# Fitting a helical minibinder to a PilZ domain

The target, a PilZ domain-containing protein, poses a problem of mixed chemistry. Its site consists of strands and loops where greasy side chains lie among charged and polar groups. A binder must cover the former without depriving the latter of hydrogen-bonding partners.

Target sequence: MHIGQDTQQRDDRRAHRKSVESTEPVINVITGLSMGHIGNMSRTGVMLIGATRPDSNAIYQIILPLPLKNGTTLNIEVGVQEQWHDQAASTDQYWVGYRIVAISDEDHARLQNWLELPE

Starting binder, 78 residues: SEEERERERFERFARFIKRLLDYLRRLAAEADDDDDDAFARDEARSVRAEALRLAKSYTEIYGNGYYKILYRYLERAA

Co-folded model of the target and the binder:
Amino acid sequence: MHIGQDTQQRDDRRAHRKSVESTEPVINVITGLSMGHIGNMSRTGVMLIGATRPDSNAIYQIILPLPLKNGTTLNIEVGVQEQWHDQAASTDQYWVGYRIVAISDEDHARLQNWLELPE
Amino acid sequence: SEEERERERFERFARFIKRLLDYLRRLAAEADDDDDDAFARDEARSVRAEALRLAKSYTEIYGNGYYKILYRYLERAA
């Protein structure tokens, strides 16, 4: 029995993550408020670092500011669903893991290209 | 104008909802393609429920007349 594409993408997320050191804010499209900044990303998920815990399982429409080496930012719009959260032991910050559940074909391609760039 | 901004906001949100519905369709196809996957069905139910909550939140914040269209799209995904 062969494992499906979903299972492989989840496993690939653990094997391929890109750390992000930029503190550019991730913006909630509906509220206009910051949801924190990117800690790391994979093809299927993003970890955000921020001061506010999201609602469990909630879906958000967000703009992810992907930093480029030339100093500019590649903004993509994604839908994400909260999977887990944790509070950092030594700070007032929350780490929140999200799964990507909505992305345009164009931004999906831009994300995949961005993930292949060296960090 | 304010009317143009309101329309653009709604259209952006409607395209976003369509992408969520496309994700739900892909989850359903993957469950049929590989052996039955209870995880994929539970995920689809969670995504659908939270998409409905998001659409209701949108209409509460912006209060425009488009919410019935969004609600119908989400009902049809059931």

Nothing here is measured: the structures are predicted, and each effect on binding is a computational judgment of the modelled interface.

The binder meets the site with helix 1, which includes positions 12 to 27, and helix 2, which includes positions 39 to 62. Each candidate modifies the best design so far, and its substitutions carry forward only if it takes that place. Residues belong to the binder unless marked as the target's.

## Arginine 19 to alanine, glutamate 43 to leucine

Arg19 forms a salt bridge with target Glu77 and lies against target Ala102, Ile103 and Ser104. Glu43 pairs with target Arg99. Swapped into the starting design, these substitutions severely impair predicted binding. No reliable placement emerges. Losing the charge pairs is a plausible cause, though their effects cannot be separated.

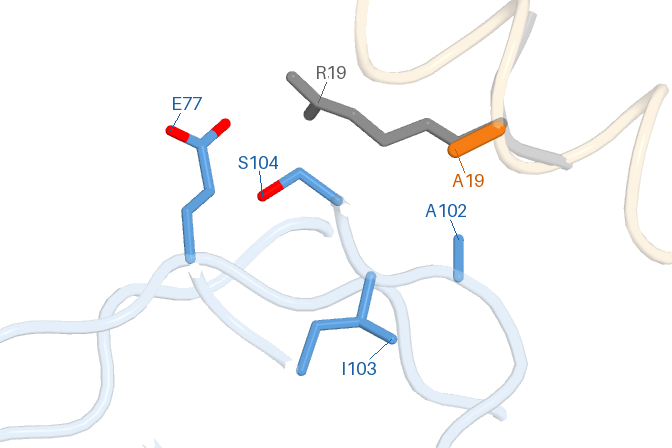
Arginine 19 to alanine near target Glu77 and Ala102, with the old side chain gray, the new one orange and target residues blue. Dashes in these pictures mark polar contacts in a single prediction; the text counts only contacts that most of the models share.

## Serine 57 to glutamate

Ser57, on helix 2, makes no lasting target contact. As I read the prediction, glutamate is a gain for binding, and it carries forward. Glu57 reaches target Ile30, probably using the carbon stem that serine lacks. Glu50 and Arg53 also gain hydrogen bonds to the backbone of target Ile59, suggesting a better-seated helix, although some packing on target Ala102 and Asn57 goes.

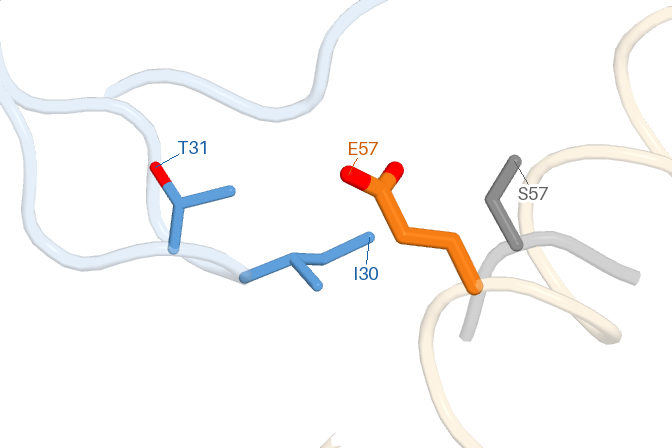
Serine 57 to glutamate near target Ile30 and Thr31.

## Leucine 20 to alanine, tyrosine 23 to leucine

Leu20 touches target Ile59 and Val101, while Tyr23 covers that valine and hydrogen-bonds to target Arg99. Our model suggests that these substitutions greatly hinder recognition. The binder has no convincing pose, perhaps because shrinking these neighbors together leaves the hydrophobic patch poorly covered.

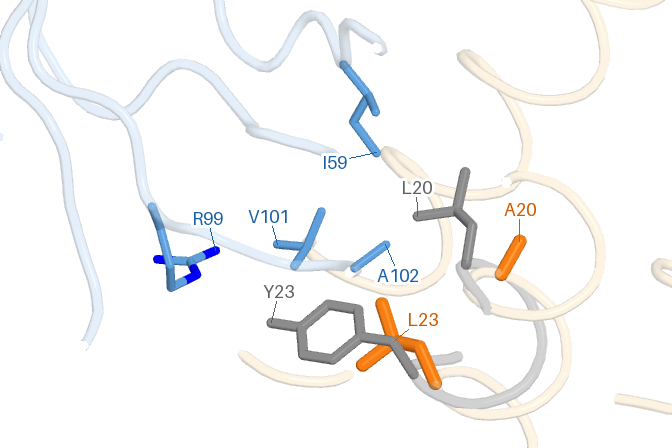
Leucine 20 to alanine and tyrosine 23 to leucine, overlaid on the earlier pose near target Ile59, Arg99 and Val101.

## Arginine 19 to methionine, tyrosine 58 to leucine

Arg19 pairs with target Glu77, whereas Tyr58 only grazes target Ile30. In predicted binding, this candidate falls far below the best design so far. Its placement is uncertain. Methionine offers length without charge, which may matter, but Leu58 could also contribute.

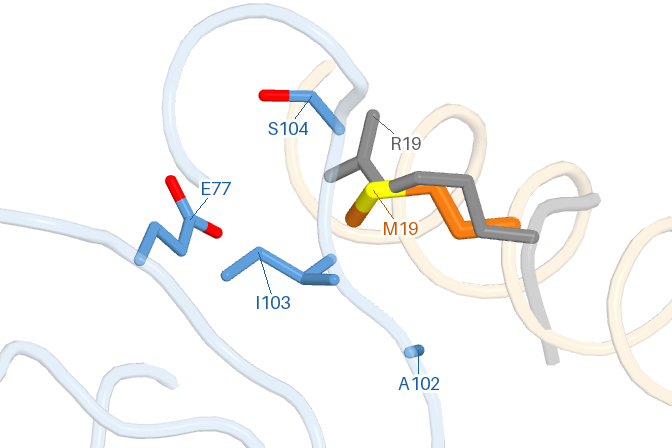
Arginine 19 to methionine near target Glu77, Ile103 and Ser104.

## Tyrosine 62 to histidine

Tyr62 rests on target Ile30 and hydrogen-bonds to its backbone. The computed outlook for histidine is neutral, so tyrosine stays. His62 keeps the hydrogen bond without the packing, suggesting that the polar contact matters more than ring size.

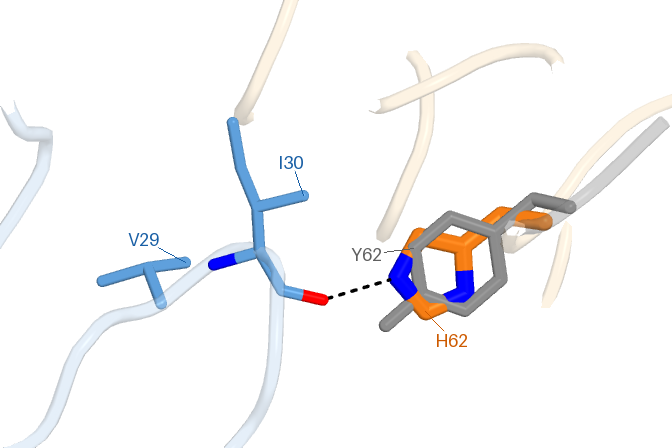
Tyrosine 62 to histidine near target Val29 and Ile30.

## Leucine 54 to isoleucine

Leu54 sits against target Ile59. Placed in the best design so far, isoleucine sharply weakens predicted binding. Ile54 still touches the same residue, so the contacts do not explain this. Branching nearer the backbone may suit the helix or the fit less well.

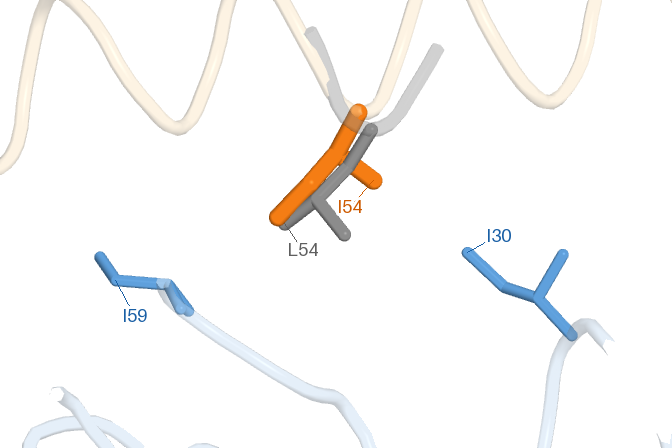
Leucine 54 to isoleucine near target Ile30 and Ile59.

## Arginine 19 to histidine

Arg19 bridges to target Glu77 and touches target Ile103 and Ser104. I read histidine as a large predicted loss. His19 retains the packing and adds target Ala102, but the salt bridge disappears. Every replacement tried here lacks arginine's long reach combined with positive charge, which is probably what this position needs.

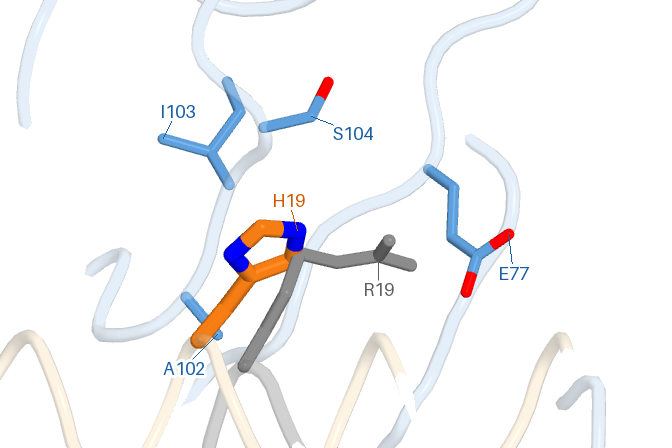
Arginine 19 to histidine near target Glu77, Ala102, Ile103 and Ser104.

## Phenylalanine 16 to aspartate, glutamate 50 to aspartate

Phe16 covers target Gln61, Gly79 and Ala102. Glu50 lies along target Ala58 and Ile59, hydrogen-bonding to the latter's backbone. The model suggests that these substitutions badly hinder recognition. No dependable pose results. Asp16 could put charge where a ring was sheltered, and Asp50 may be too short.

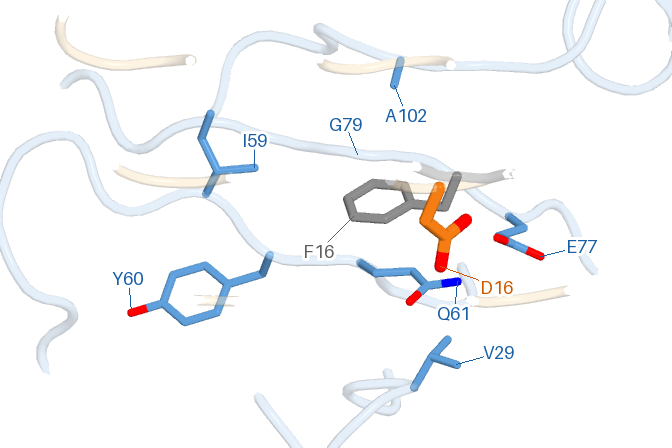
Phenylalanine 16 to aspartate, overlaid on the earlier pose near target Gln61, Gly79 and Ala102.

## Glutamate 50 to glycine

Glu50 supplies packing and a backbone hydrogen bond at target Ile59. The glycine candidate underperforms the best design so far in predicted binding. Gly50 scarcely reaches that residue, and the Arg53 hydrogen bond and Arg19 salt bridge vanish. Although Tyr58 gains a hydrogen bond to target Gln61, losing the glutamate seems to unsettle the wider interface.

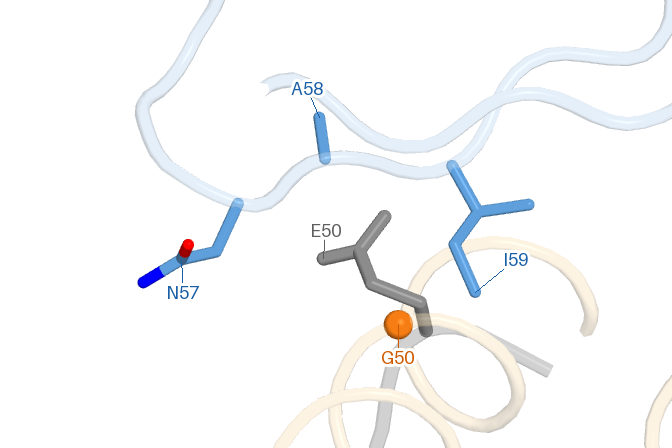
Glutamate 50 to glycine near target Asn57, Ala58 and Ile59.

## Phenylalanine 13 to tyrosine, glutamate 57 to aspartate

Phe13 and Glu57 meet target Ile30 from different helices. The computed outlook for this pair is strongly negative. Neither new residue holds a target contact, and the Arg19 salt bridge goes. Tyrosine's hydroxyl may fit poorly, or aspartate, like serine, may fall short.

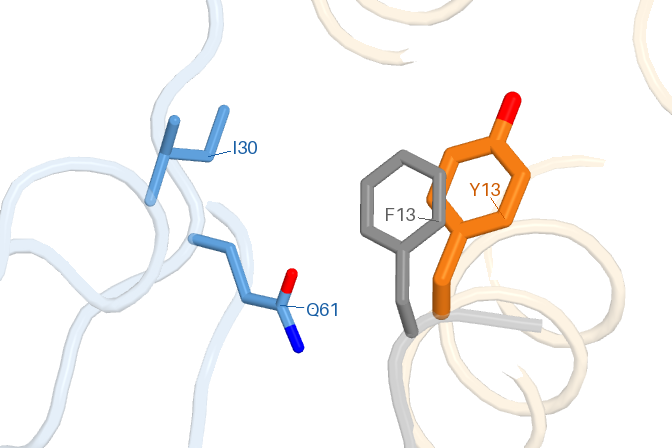
Phenylalanine 13 to tyrosine near target Ile30 and Gln61.

## Glutamate 43 to glutamine

Glu43 forms a salt bridge with target Arg99. Substituting glutamine leaves predicted binding about the same, and glutamate stays. Gln43 hydrogen-bonds to target Gln81 instead, so another polar contact can apparently replace this charge pair.

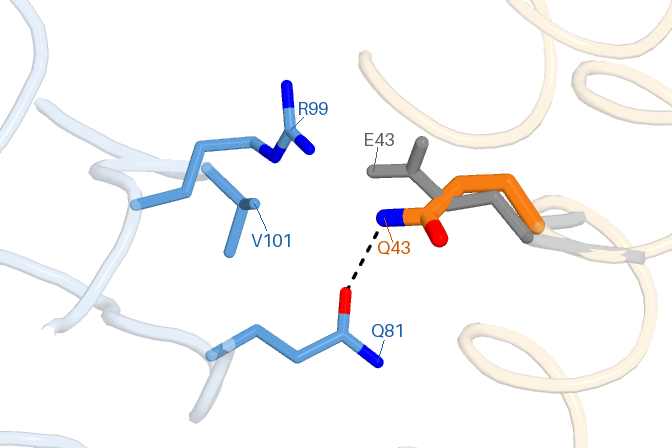
Glutamate 43 to glutamine near target Gln81 and Arg99.

## Glutamate 43 to leucine, arginine 53 to asparagine

Glu43 pairs with target Arg99, and Arg53 hydrogen-bonds to the backbone of target Ile59. To my eye, the prediction shows a heavy loss. Leu43 merely brushes target Gln81 and Arg99, Asn53 has no lasting contact, and Glu50 loses its hydrogen bond. Leucine's lack of polarity or asparagine's shorter reach could be responsible.

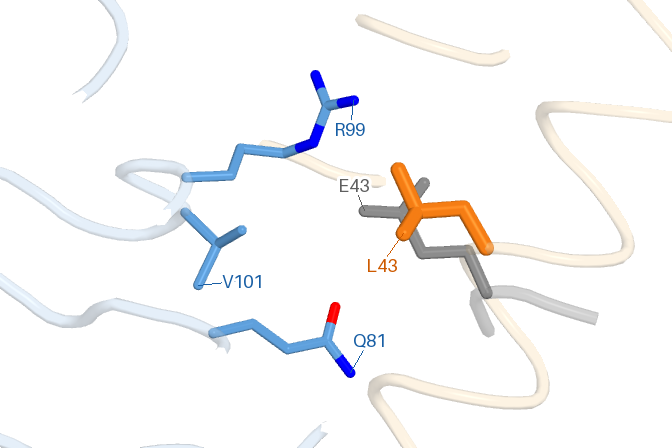
Glutamate 43 to leucine near target Gln81, Arg99 and Val101.

## Isoleucine 61 to glutamate

Ile61 nestles against target Ile30 and Thr31. Our model suggests that glutamate greatly hinders recognition. Glu61 makes no stable contact, Phe13 leaves target Ile30, and the Arg19 salt bridge breaks. A charged tip probably suits this close hydrophobic contact poorly.

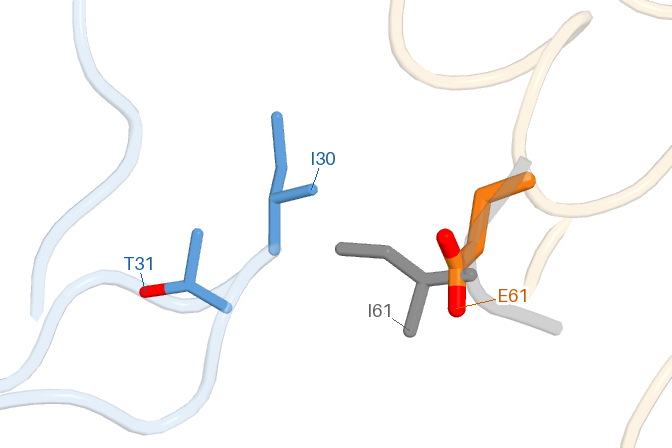
Isoleucine 61 to glutamate near target Ile30 and Thr31.

## Phenylalanine 13 to methionine

Phe13 leans on target Ile30. The methionine candidate trails the best design so far by a wide margin in predicted binding. Met13 hardly touches that residue, and the Arg19 salt bridge and Glu50 hydrogen bond are lost. Taken with the tyrosine candidate, this suggests a preference for a rigid, wholly nonpolar ring.

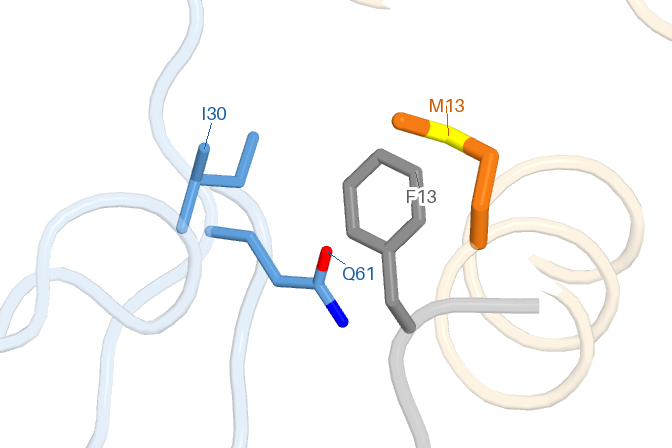
Phenylalanine 13 to methionine near target Ile30 and Gln61.

## Leucine 54 to alanine

Leu54 contacts target Ile59. The computed outlook for alanine is very poor. No trustworthy pose is found. Alanine favors helices but would leave a gap, so this result and the isoleucine one together point to leucine's particular size and shape.

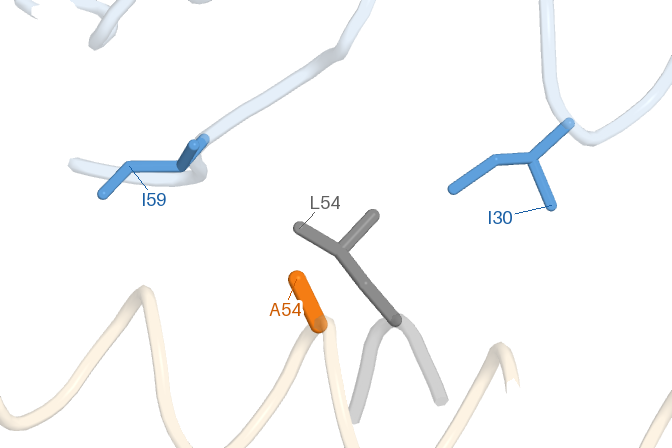
Leucine 54 to alanine near target Ile30 and Ile59.

## Serine 46 to leucine, alanine 51 to threonine

Ser46 hydrogen-bonds to target Gln81, while Ala51 has no regular target contact. Introduced into the best design so far, these substitutions boost predicted binding, and both carry forward. Leu46 now lies against target Asn57, Thr51 stays clear of the target, and Phe16 releases target Ala102. Leucine's added surface may outweigh the lost hydrogen bond, but threonine could help indirectly.

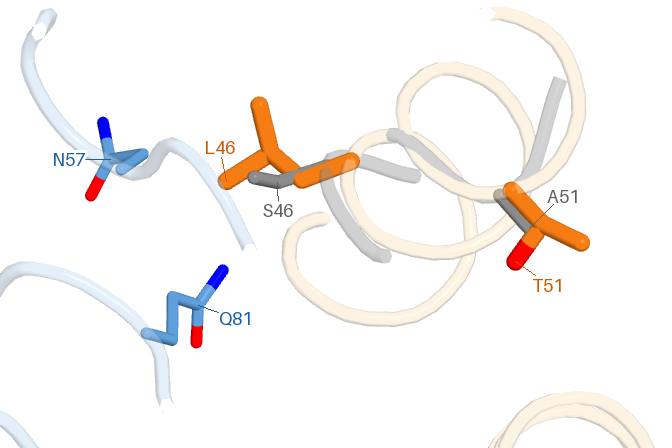
Serine 46 to leucine and alanine 51 to threonine near target Asn57 and Gln81.

## Leucine 27 to glutamate, glutamate 50 to glycine

Leu27 makes no consistent target contact, whereas Glu50 engages target Ala58 and Ile59. As I see it, this pair is a major predicted loss. Glu27 finds no target partner, Gly50 only skims target Ile59, and Arg53 loses its hydrogen bond. Glycine was already unfavorable alone, and the new charge might also disturb the binder's fold.

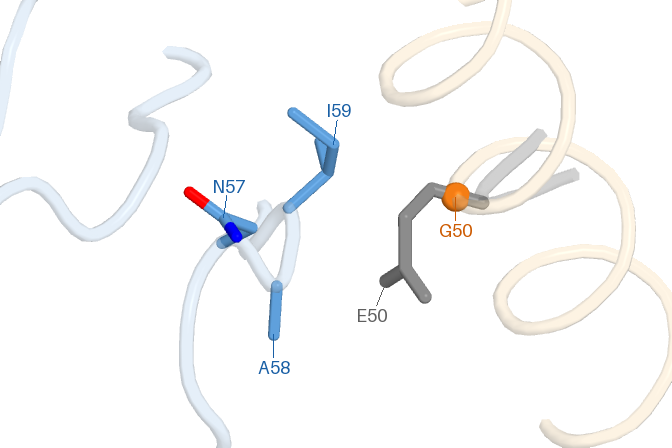
Glutamate 50 to glycine near target Asn57, Ala58 and Ile59.

## Tyrosine 23 to phenylalanine, glutamate 43 to isoleucine

Tyr23 and Glu43 each make a polar contact with target Arg99, and the tyrosine also covers target Val101. The model suggests that these substitutions strongly hinder recognition. Phe23 keeps the valine contact, but Ile43 just grazes target Arg99. Leaving that arginine without a polar partner from the binder is a likely cost.

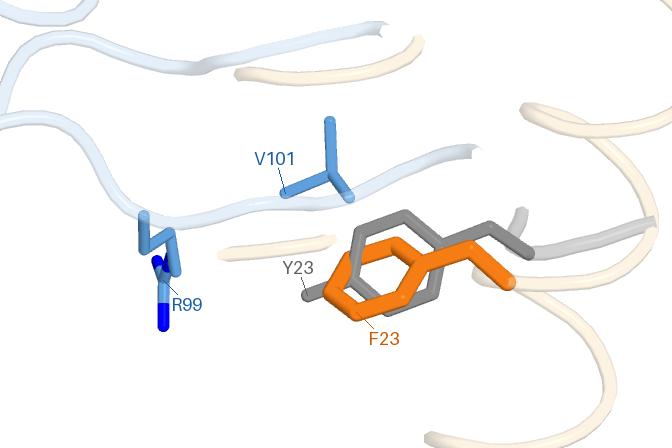
Tyrosine 23 to phenylalanine near target Arg99 and Val101.

## Tyrosine 23 to glutamine, leucine 54 to isoleucine

Tyr23 engages target Arg99 and Val101, and Leu54 now touches target Ile30 as well as Ile59. This candidate's predicted binding falls well short of the best design so far. Gln23 loses the hydrogen bond and most of the packing, while Ile54 keeps its partners. Isoleucine alone was very unfavorable earlier, so glutamine's share is unclear.

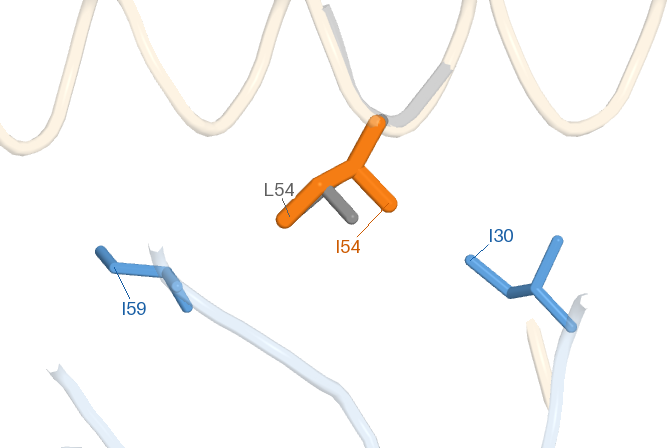
Leucine 54 to isoleucine near target Ile30 and Ile59.

## The final design

The overall best carries serine 57 to glutamate, serine 46 to leucine and alanine 51 to threonine. Its interface is modelled with confidence, and its predicted binding is far better than the starting design's.

Final sequence: SEEERERERFERFARFIKRLLDYLRRLAAEADDDDDDAFARDEARLVRAETLRLAKEYTEIYGNGYYKILYRYLERAA

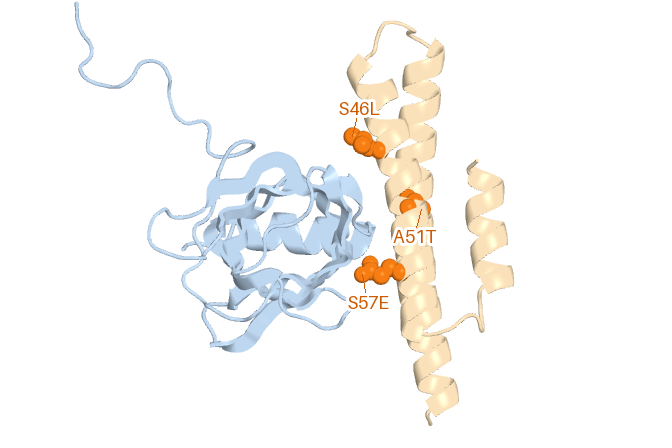
The final complex, with the target pale blue, the binder pale orange and side chains that differ from the start as orange spheres.

## What this target wants from a binder

The predictions favor close hydrophobic packing around target Ile30 and Ile59, supplied by Phe13, Leu54 and Ile61. They also favor long side chains that combine packing with polarity: Arg19 for target Glu77, Glu50 for the backbone of target Ile59, and Glu57 beside target Ile30.

Phe16, Leu20, Tyr23 and Arg53 look worth keeping, and Leu46 with Thr51 worth adding, although these were changed only in pairs. There is more freedom at position 43, which accepts glutamate or glutamine, and position 62, which accepts tyrosine or histidine. Each of those options keeps a polar contact.

The predictions argue against removing the charge at position 19, introducing one at 61, placing glycine at 50, or stripping target Arg99 of polar partners. Even mild-looking substitutions at positions 13 and 54 are disfavored, so shape appears to matter there as well as hydrophobicity.